# Editing a minibinder against a SnoaL-like protein

The starting design is a 65-residue minibinder with two helices and no reliably predicted position on its target, a SnoaL-like domain-containing protein from Sordariomycetes. However plausible, all structures and binding effects here are computed, not measured.

Target: MHFSVLVNAAFASSALSMPSLASAIAPRQESACLTRAEAKDIVDIYVQLIANYTDDVCAKYCASNFVDRSDSINTFIFTPLREPTFATKEIFMSAQNANPPFPVVLDSIDAIDCEAVALHWHTTFGAANLPSKGITIIGTTKREGYAQINSLDVEFNSLI

Starting design: SNKEEEKKEIKIKLKIALLSLAFIIILLADELAETEDEETKKEIEEIIEELMPIREKIKNELFKI

This is the structural model for those sequences.
């Protein structure tokens, strides 16, 4: 997955729409909760993991309890629905190393919670005008003094 | 056991291969939708048709394990 990442414009839009929803939830411990800046960084890391994957980034930012779930992908690979698509970070890393980049264009960051961030994205394959749009919920945990990804829940419309 | 671990590793590799094949088919379908040249369309369609039995074979190996 080696595509240019087009994240900058979406970050500005997401920051304006999300903080009020996140702040309405019960008080959080500062050390446990994502700040707005950390949430934006996590989304950028997620896009990088899909569109411009390197082992070093996942080694640092994929938590030891990482799991990747997508029934959209499960359909393609004959994994039963509702089961983890890639159950560990090592399996996810193997999948990313074996596959060409999956393009991701960030559309918006829609919600920021203490240990989660939600985003909309779309993809363009080759010269295609056949869009696929997706939603990702990134689960996070702070470990070793910084935010790490411990879950991905990804759904998108199948291409034709 | 080592046999069980080997089965898990093979299963993972087959699933990753199915994902790679899905991406190839999607990219070819995207190009098919964009191209206007009839001979190029036929060539892409033939490639997709050749990939479908391979996908089925990989699926069948996955289910044997």
């Amino acid at each position: 997955m080696h595509f240019s990442v087009l994240v900058n414009a979406a970050f500005a839009s997401s920051a304006l729409s999300m903080p009020s929803l996140a702040s309405a939830i019960a008080p959080r411990q500062e050390s446990a909760c994502l700040t707005r800046a950390e949430a934006k960084d996590i989304v950028d890391i997620y896009v990088q993991l899909i569109a411009n994957y390197t082992d070093d980034v996942c080694a640092k930012y994929c938590a030891s309890n990482f799991v990747d779930r997508s029934d959209s992908i499960n359909t393609f690979i004959f994994t039963p629905l509702r089961e983890p698509t890639f159950a560990t970070k090592e399996i996810f890393m193997s999948a990313q190393n074996a596959n060409p980049p999956f393009p991701v264009v960030l559309d918006s960051i829609d919600a920021i919670d203490c240990e989660a961030v939600a985003l909309h994205w779309h993809t363009t394959f080759g010269a295609a005008n056949l869009p696929s749009k997706g939603i990702t919920i990134i689960g996070t945990t702070k470990r070793e003094g910084y935010a790490q990804i411990n879950s991905l829940d990804v759904e998108f419309n199948s291409l034709i | 056991s080592n046999k069980e671990e080997e089965k898990k590793e093979i299963k993972i590799k087959l699933k990753i291969a199915l994902l790679s094949l899905a991406f190839i088919i999607i990219l070819l379908a995207d190009e098919l939708a964009e191209t206007e040249d009839e001979e190029t369309k036929k060539e892409i369609e033939e490639i997709i048709e050749e990939l479908m039995p391979i996908r089925e074979k990989i699926k069948n190996e996955l289910f044997k394990i």

Each variant is built from and compared with the template, the best design so far. All edits are to the binder.

## K15E and R55W

Problem: Do K15E and R55W sacrifice binding strength?

Solution: Yes, predicted strength falls. One edit reverses a charge on helix 1, and the other puts an aromatic group on helix 2. Neither design docks convincingly, so contacts cannot explain the loss. The starting design remains the template.

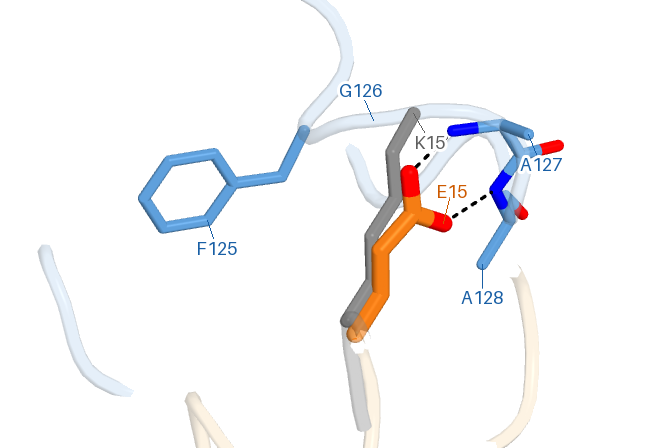
K15E near target F125 and G126, with the old binder overlaid on the new pose (old side chain gray, new orange, target blue). Only one of the repeated predictions is pictured each time, with dashes for its possible hydrogen bonds; the text follows the consensus of the predictions, so the two can differ.

## I26Y and K59V

Problem: How would I26Y and K59V change engagement with the target?

Solution: They weaken predicted engagement and are dropped. Helix 1 gains a phenol ring and helix 2 loses a charge, but the binder's placement stays uncertain, leaving the cause unknown.

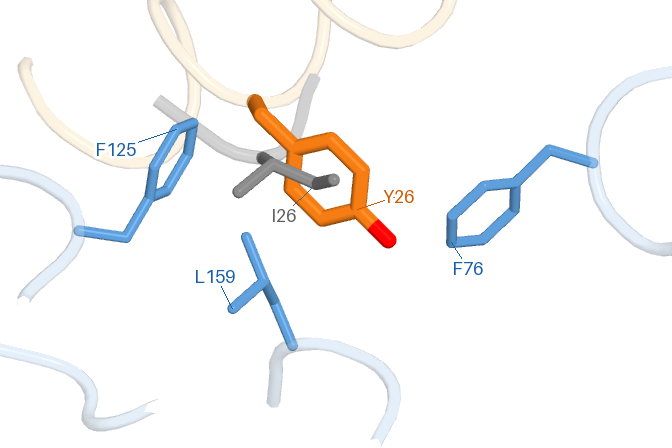
I26Y with target F76, F125 and L159.

## L18I, F23L and I24R

Problem: Do L18I, F23L and I24R impair binding?

Solution: No, predicted binding improves greatly, and this variant becomes the template. Helix 1 now settles into a defined site. Binder I18 rests against target I77 and F78, while binder L23 meets target N99, P100 and F102. Binder R24 lies against target P100 and hydrogen-bonds to the target's A98 backbone.

Leucine may fit this loop better than a rigid phenyl ring, and arginine offers hydrogen-bond donors that isoleucine lacks. No edit can be credited alone.

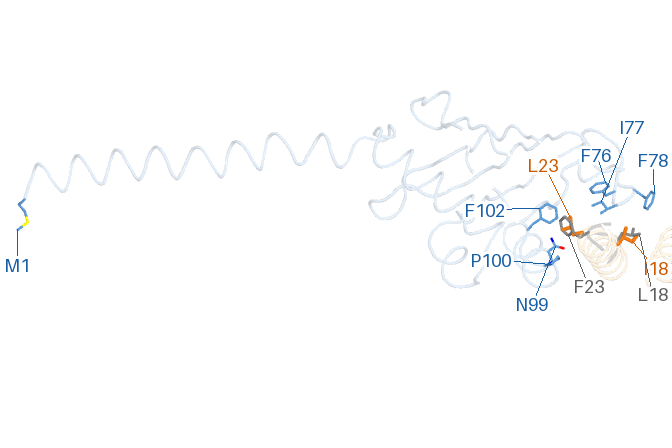
F23L and L18I with target I77, F78, N99, P100 and F102.

## I16F, D30S, E34K and F63M

Problem: Do I16F, D30S, E34K and F63M cost binding strength?

Solution: Yes, predicted strength drops sharply, and the template stands. In it, binder I16 touches target S94 and A95, binder D30 and E34 meet target G126, and binder F63 contacts target F78. The variant has no dependable placement. Phenylalanine may crowd the target helix, or serine may be too short to keep aspartate's hydrogen bond to the G126 backbone.

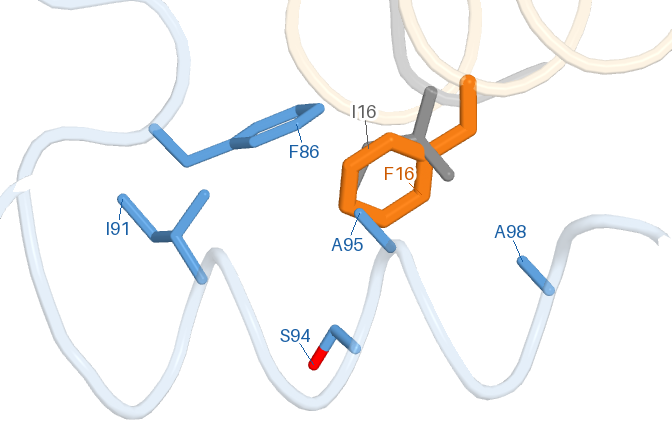
I16F with target I91, S94 and A95.

## I12T and E34K

Problem: How would I12T and E34K affect engagement?

Solution: Predicted engagement is about unchanged, so neither is kept. Threonine, branched like isoleucine, preserves the contact with target I91. Binder K34 loses glutamate's contact with target G126, which therefore seems dispensable.

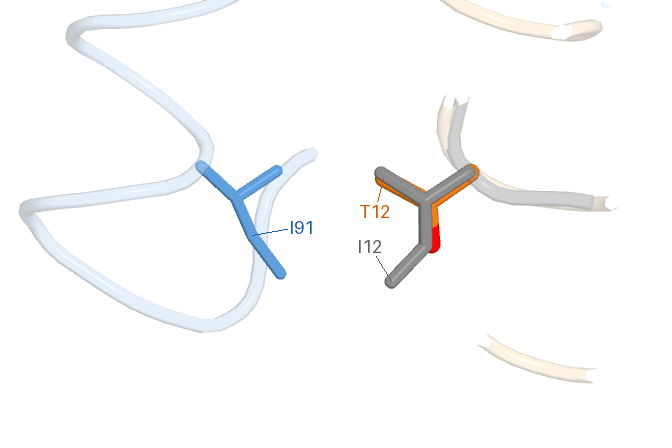
I12T beside target I91.

## E5K, K15R and S20P

Problem: Do E5K, K15R and S20P impair binding?

Solution: Yes, modelled binding is severely impaired, and the edits are discarded. Docking becomes uncertain, whereas the template has hydrogen bonds from binder K15 to target T79 and from binder S20 to the target's A98 backbone. Binder E5 has no lasting contact to lose. Proline is the likeliest culprit, since it lacks the amide hydrogen a helix needs.

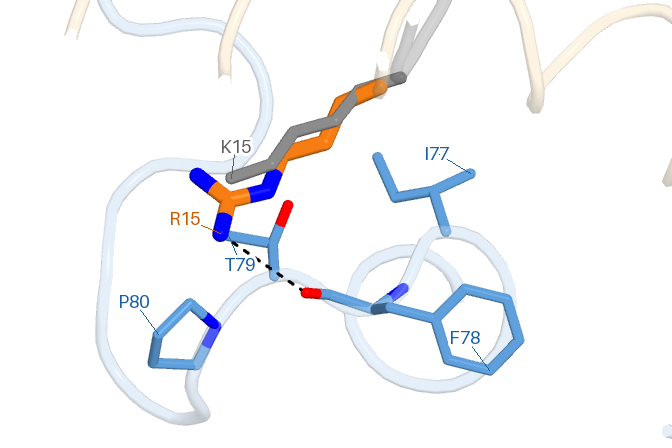
K15R with target I77, F78 and T79.

## I16Y, L19W and R55F

Problem: Is strength sacrificed with I16Y, L19W and R55F?

Solution: Yes, the predicted loss is large, and the template stays. Binder L19 nestles among target I73, I77 and F86, and binder I16 sits against target S94 and A95. Larger rings may overfill these spaces, which could explain why the variant finds no clear position. Phenylalanine also cannot replace the hydrogen bond from binder R55 to the target's F76 backbone.

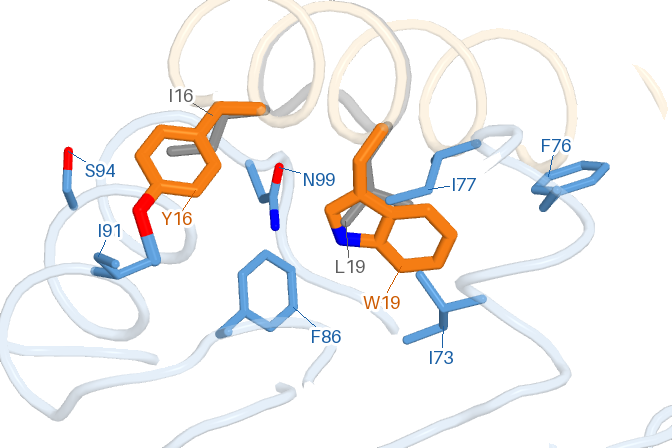
I16Y and L19W with target I73, I77, F86 and S94.

## L19K, E34W and F63E

Problem: How would L19K, E34W and F63E change engagement?

Solution: They greatly weaken computed engagement and are not kept. Charges replace binder L19, in the target's hydrophobic I73/I77/F86 cluster, and binder F63, against target F78. The cost of burying charge plausibly explains the unsettled docking, though tryptophan near target G126 may contribute.

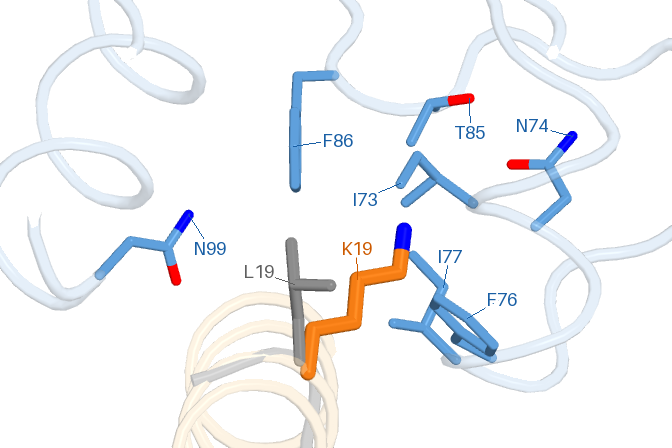
L19K, overlaid on the template's pose, with target I73, I77 and F86.

## R24V, I26M and K59W

Problem: Do R24V, I26M and K59W impair binding?

Solution: Yes, predicted binding suffers badly, and the template is retained. The variant cannot be placed reliably. Valine cannot supply arginine's hydrogen bond to target A98. Flexible methionine may fit target F102 and F125 less snugly than isoleucine, and tryptophan may crowd target F78 where lysine lies alongside it.

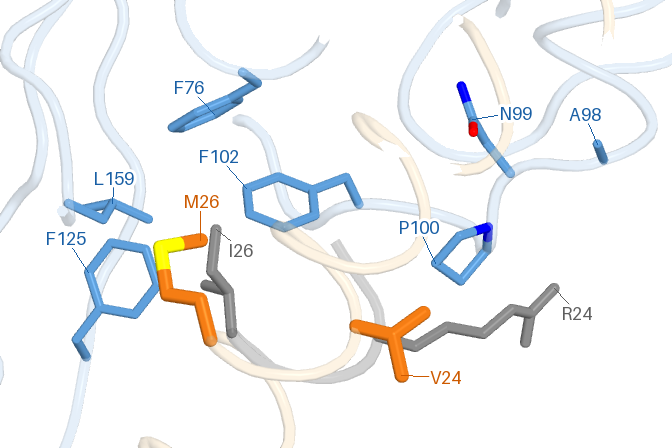
I26M and R24V, overlaid on the template's pose, with target A98, P100, F102 and F125.

## K15N, I16T, L23A and K59L

Problem: Do K15N, I16T, L23A and K59L sacrifice strength?

Solution: Yes, much predicted strength is lost, so the edits are dropped. All four shrink interface side chains: binder K15 at target I77 and T79, binder I16 at target S94 and A95, binder L23 around target P100, and binder K59 at target F78. Reduced reach and nonpolar surface may be why no clear pose survives.

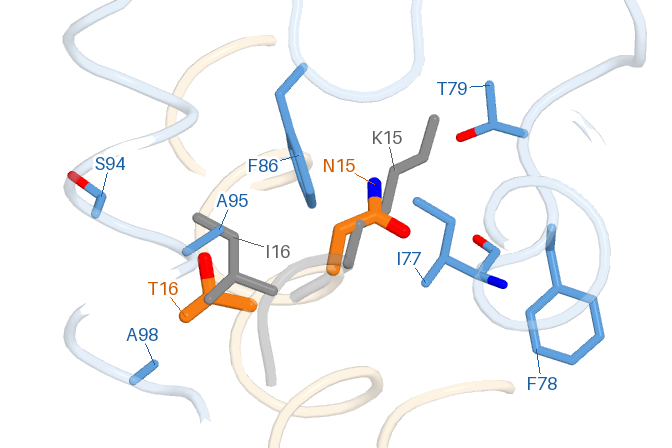
K15N and I16T, overlaid on the template's pose, with target I77, T79, S94 and A95.

## S20A, A22I, K41R and I44L

Problem: How would S20A, A22I, K41R and I44L alter engagement?

Solution: They strengthen predicted engagement, and all four enter the template. Binder A20 gives up serine's hydrogen bond to target A98 but still touches that residue, and its backbone hydrogen-bonds to target N99. Binder I22 reaches target F76, where alanine made no stable contact. Binder positions 41 and 44 remain outside the interface. Added hydrophobic packing and alanine's preference for helices may both help, but neither effect is isolated.

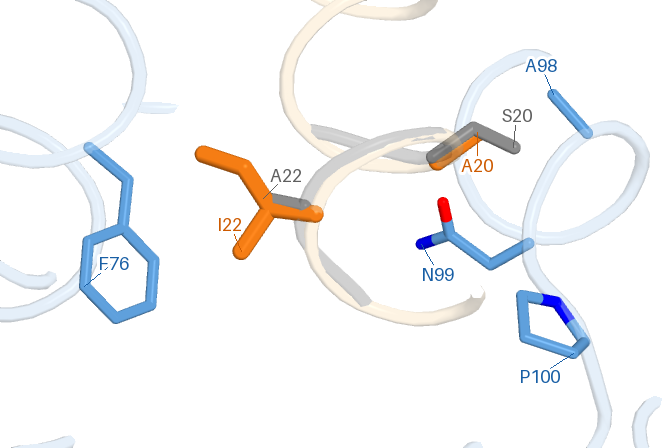
S20A and A22I with target F76, A98 and N99.

## R24A, L27F, D30E and F63L

Problem: Is binding impaired by R24A, L27F, D30E and F63L?

Solution: Yes, predicted binding is far weaker, and the template stands. Placement becomes unreliable. Alanine removes the side chain that hydrogen-bonds to target A98. Phenylalanine adds bulk where leucine meets target P100 and F102, glutamate may overshoot aspartate's bond to target G126, and leucine offers target F78 no ring. Any of these could matter.

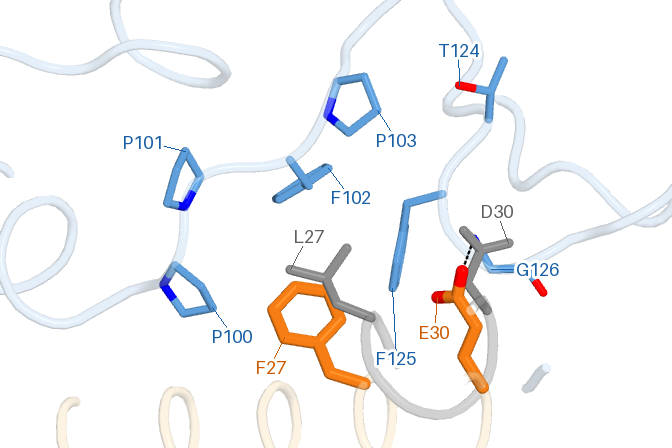
L27F and D30E with target P100, F102, F125 and G126.

## I18E, A20G, A33Q and E34W

Problem: Do I18E, A20G, A33Q and E34W cost strength?

Solution: Yes, computed strength falls steeply, and none is kept. The variant lacks a trustworthy pose. Glutamate brings charge where binder I18 covers target I77 and F78, while glycine removes a methyl against target A98 and may loosen the helix. The other edits enlarge residues bordering target G126.

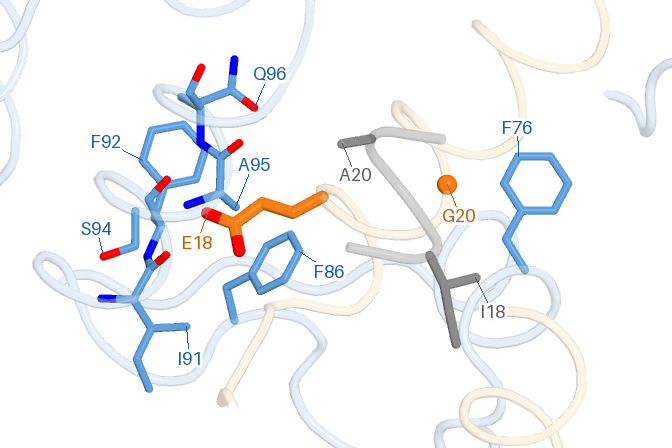
A20G and I18E, overlaid on the template's pose, with target F76, F86, S94 and A95.

## N2M and E45K

Problem: How would N2M and E45K change engagement?

Solution: They leave modelled engagement essentially unchanged, and the template stays. Neither position holds a contact with the target before or after, which probably explains the tolerance.

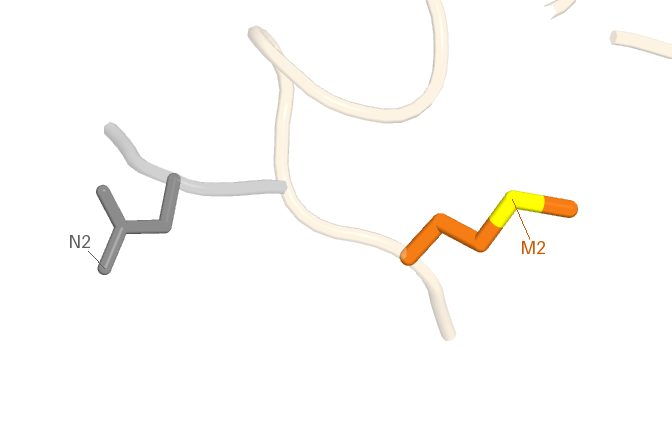
N2M, with the old binder overlaid on the new pose and no target residue nearby.

## P53A and I54Q

Problem: Do P53A and I54Q impair binding?

Solution: No, they improve predicted binding, and both join the template. Neither the old nor the new residues touch the target consistently, yet binder L27 gains a contact with target P103. The effect seems indirect: removing proline may regularize helix 2 and its support of helix 1, although glutamine could also contribute.

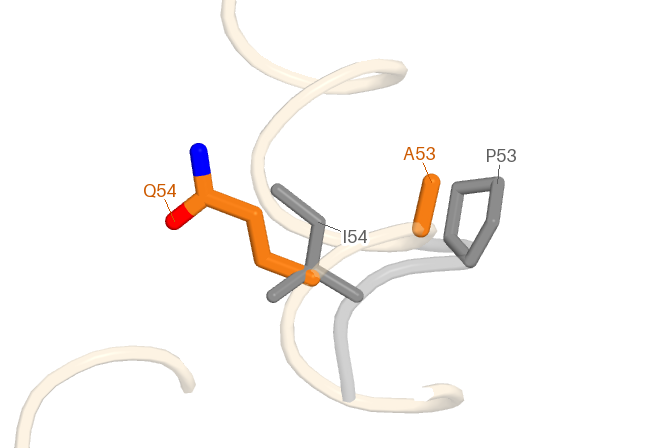
P53A and I54Q, with no target residue close enough to draw.

## K3S and E34K

Problem: Do K3S and E34K sacrifice strength?

Solution: No, predicted strength is roughly preserved, and the template is unchanged. Binder position 3 stays off the interface. Binder E34 only grazes target N129, and lysine loses that touch, again suggesting that this glutamate contributes little.

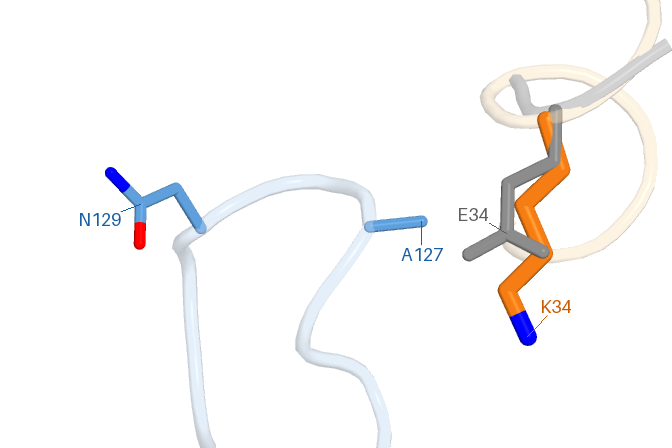
E34K with target A127 and N129.

## I16K, L23I, L27N and F63Y

Problem: How would I16K, L23I, L27N and F63Y affect engagement?

Solution: They weaken predicted engagement drastically and are discarded. Docking is no longer well defined. Lysine replaces a nonpolar contact with target S94 and A95, and asparagine replaces one with target P100, F102 and P103; both are probably costly to bury. Shifted branching near target N99 and a hydroxyl near target F78 may add to the loss.

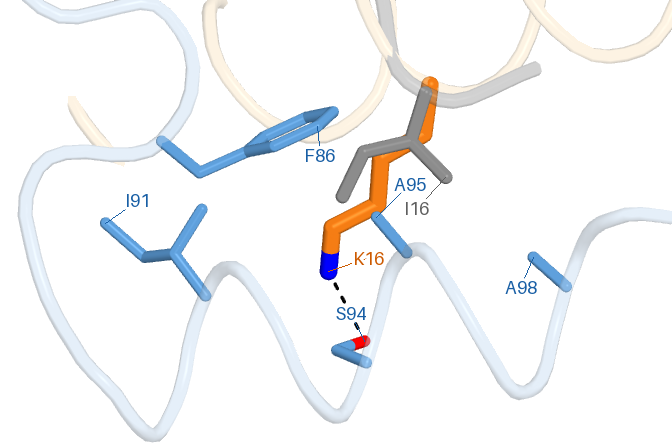
I16K with target I91, S94 and A95.

## K8E, E9K, K15R and A33S

Problem: Do K8E, E9K, K15R and A33S impair binding?

Solution: No, predicted binding stays about the same, and the template is retained. Binder R15 keeps lysine's contacts with target I77 and T79 and adds a hydrogen bond to the target's F78 backbone, while binder L19 regains target I77. These additions bring no clear benefit. Binder positions 8 and 9 stay off the interface, and 33 only brushes the target. Tolerance of arginine here adds to the suspicion that S20P caused the earlier loss.

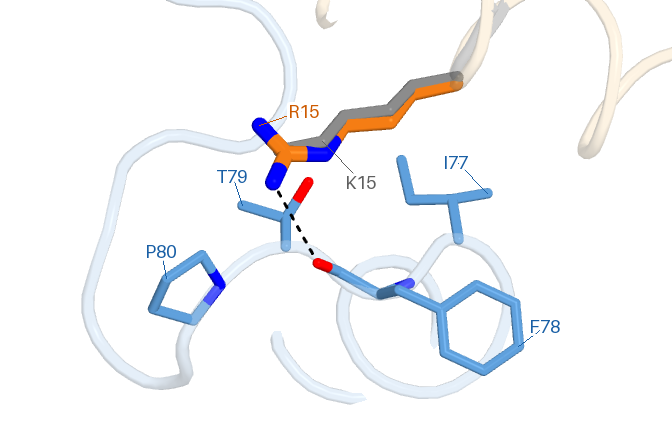
K15R with target I77, F78, T79 and P80.

## The resulting design

The best design is the P53A/I54Q variant, which also carries L18I, S20A, A22I, F23L, I24R, K41R and I44L. It has a confidently modelled interface and is predicted to bind far better than the start.

Final design: SNKEEEKKEIKIKLKIAILALILRIILLADELAETEDEETRKELEEIIEELMAQREKIKNELFKI

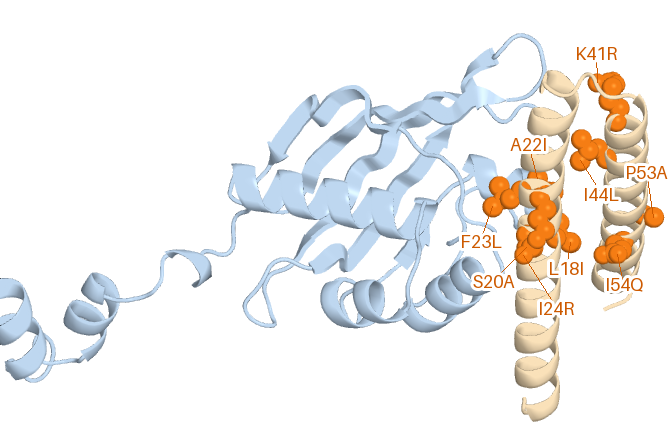
The final complex, with the target pale blue, the binder pale orange and side chains changed from the start as orange spheres.

## What this target wants

The predictions favor a helix with a largely aliphatic face. Binder I18, L19 and I22 cover target I73, F76, F78 and F86. Binder I16 and the small A20 meet target S94, A95 and A98, while binder L23, I26 and L27 cover the target's N99–P103 loop and F125.

Around that face, they favor hydrogen-bonding side chains: lysine or arginine at binder position 15 for target T79, and binder R24 and D30 for the target backbone at A98 and G126. From helix 2, binder K59, L62 and F63 offer nonpolar surface to target F78.

The predictions disfavor charges or larger rings within the aliphatic face, shortening several contact residues together, and proline or glycine at binder position 20. Because the edits come in groups, these preferences remain inferences.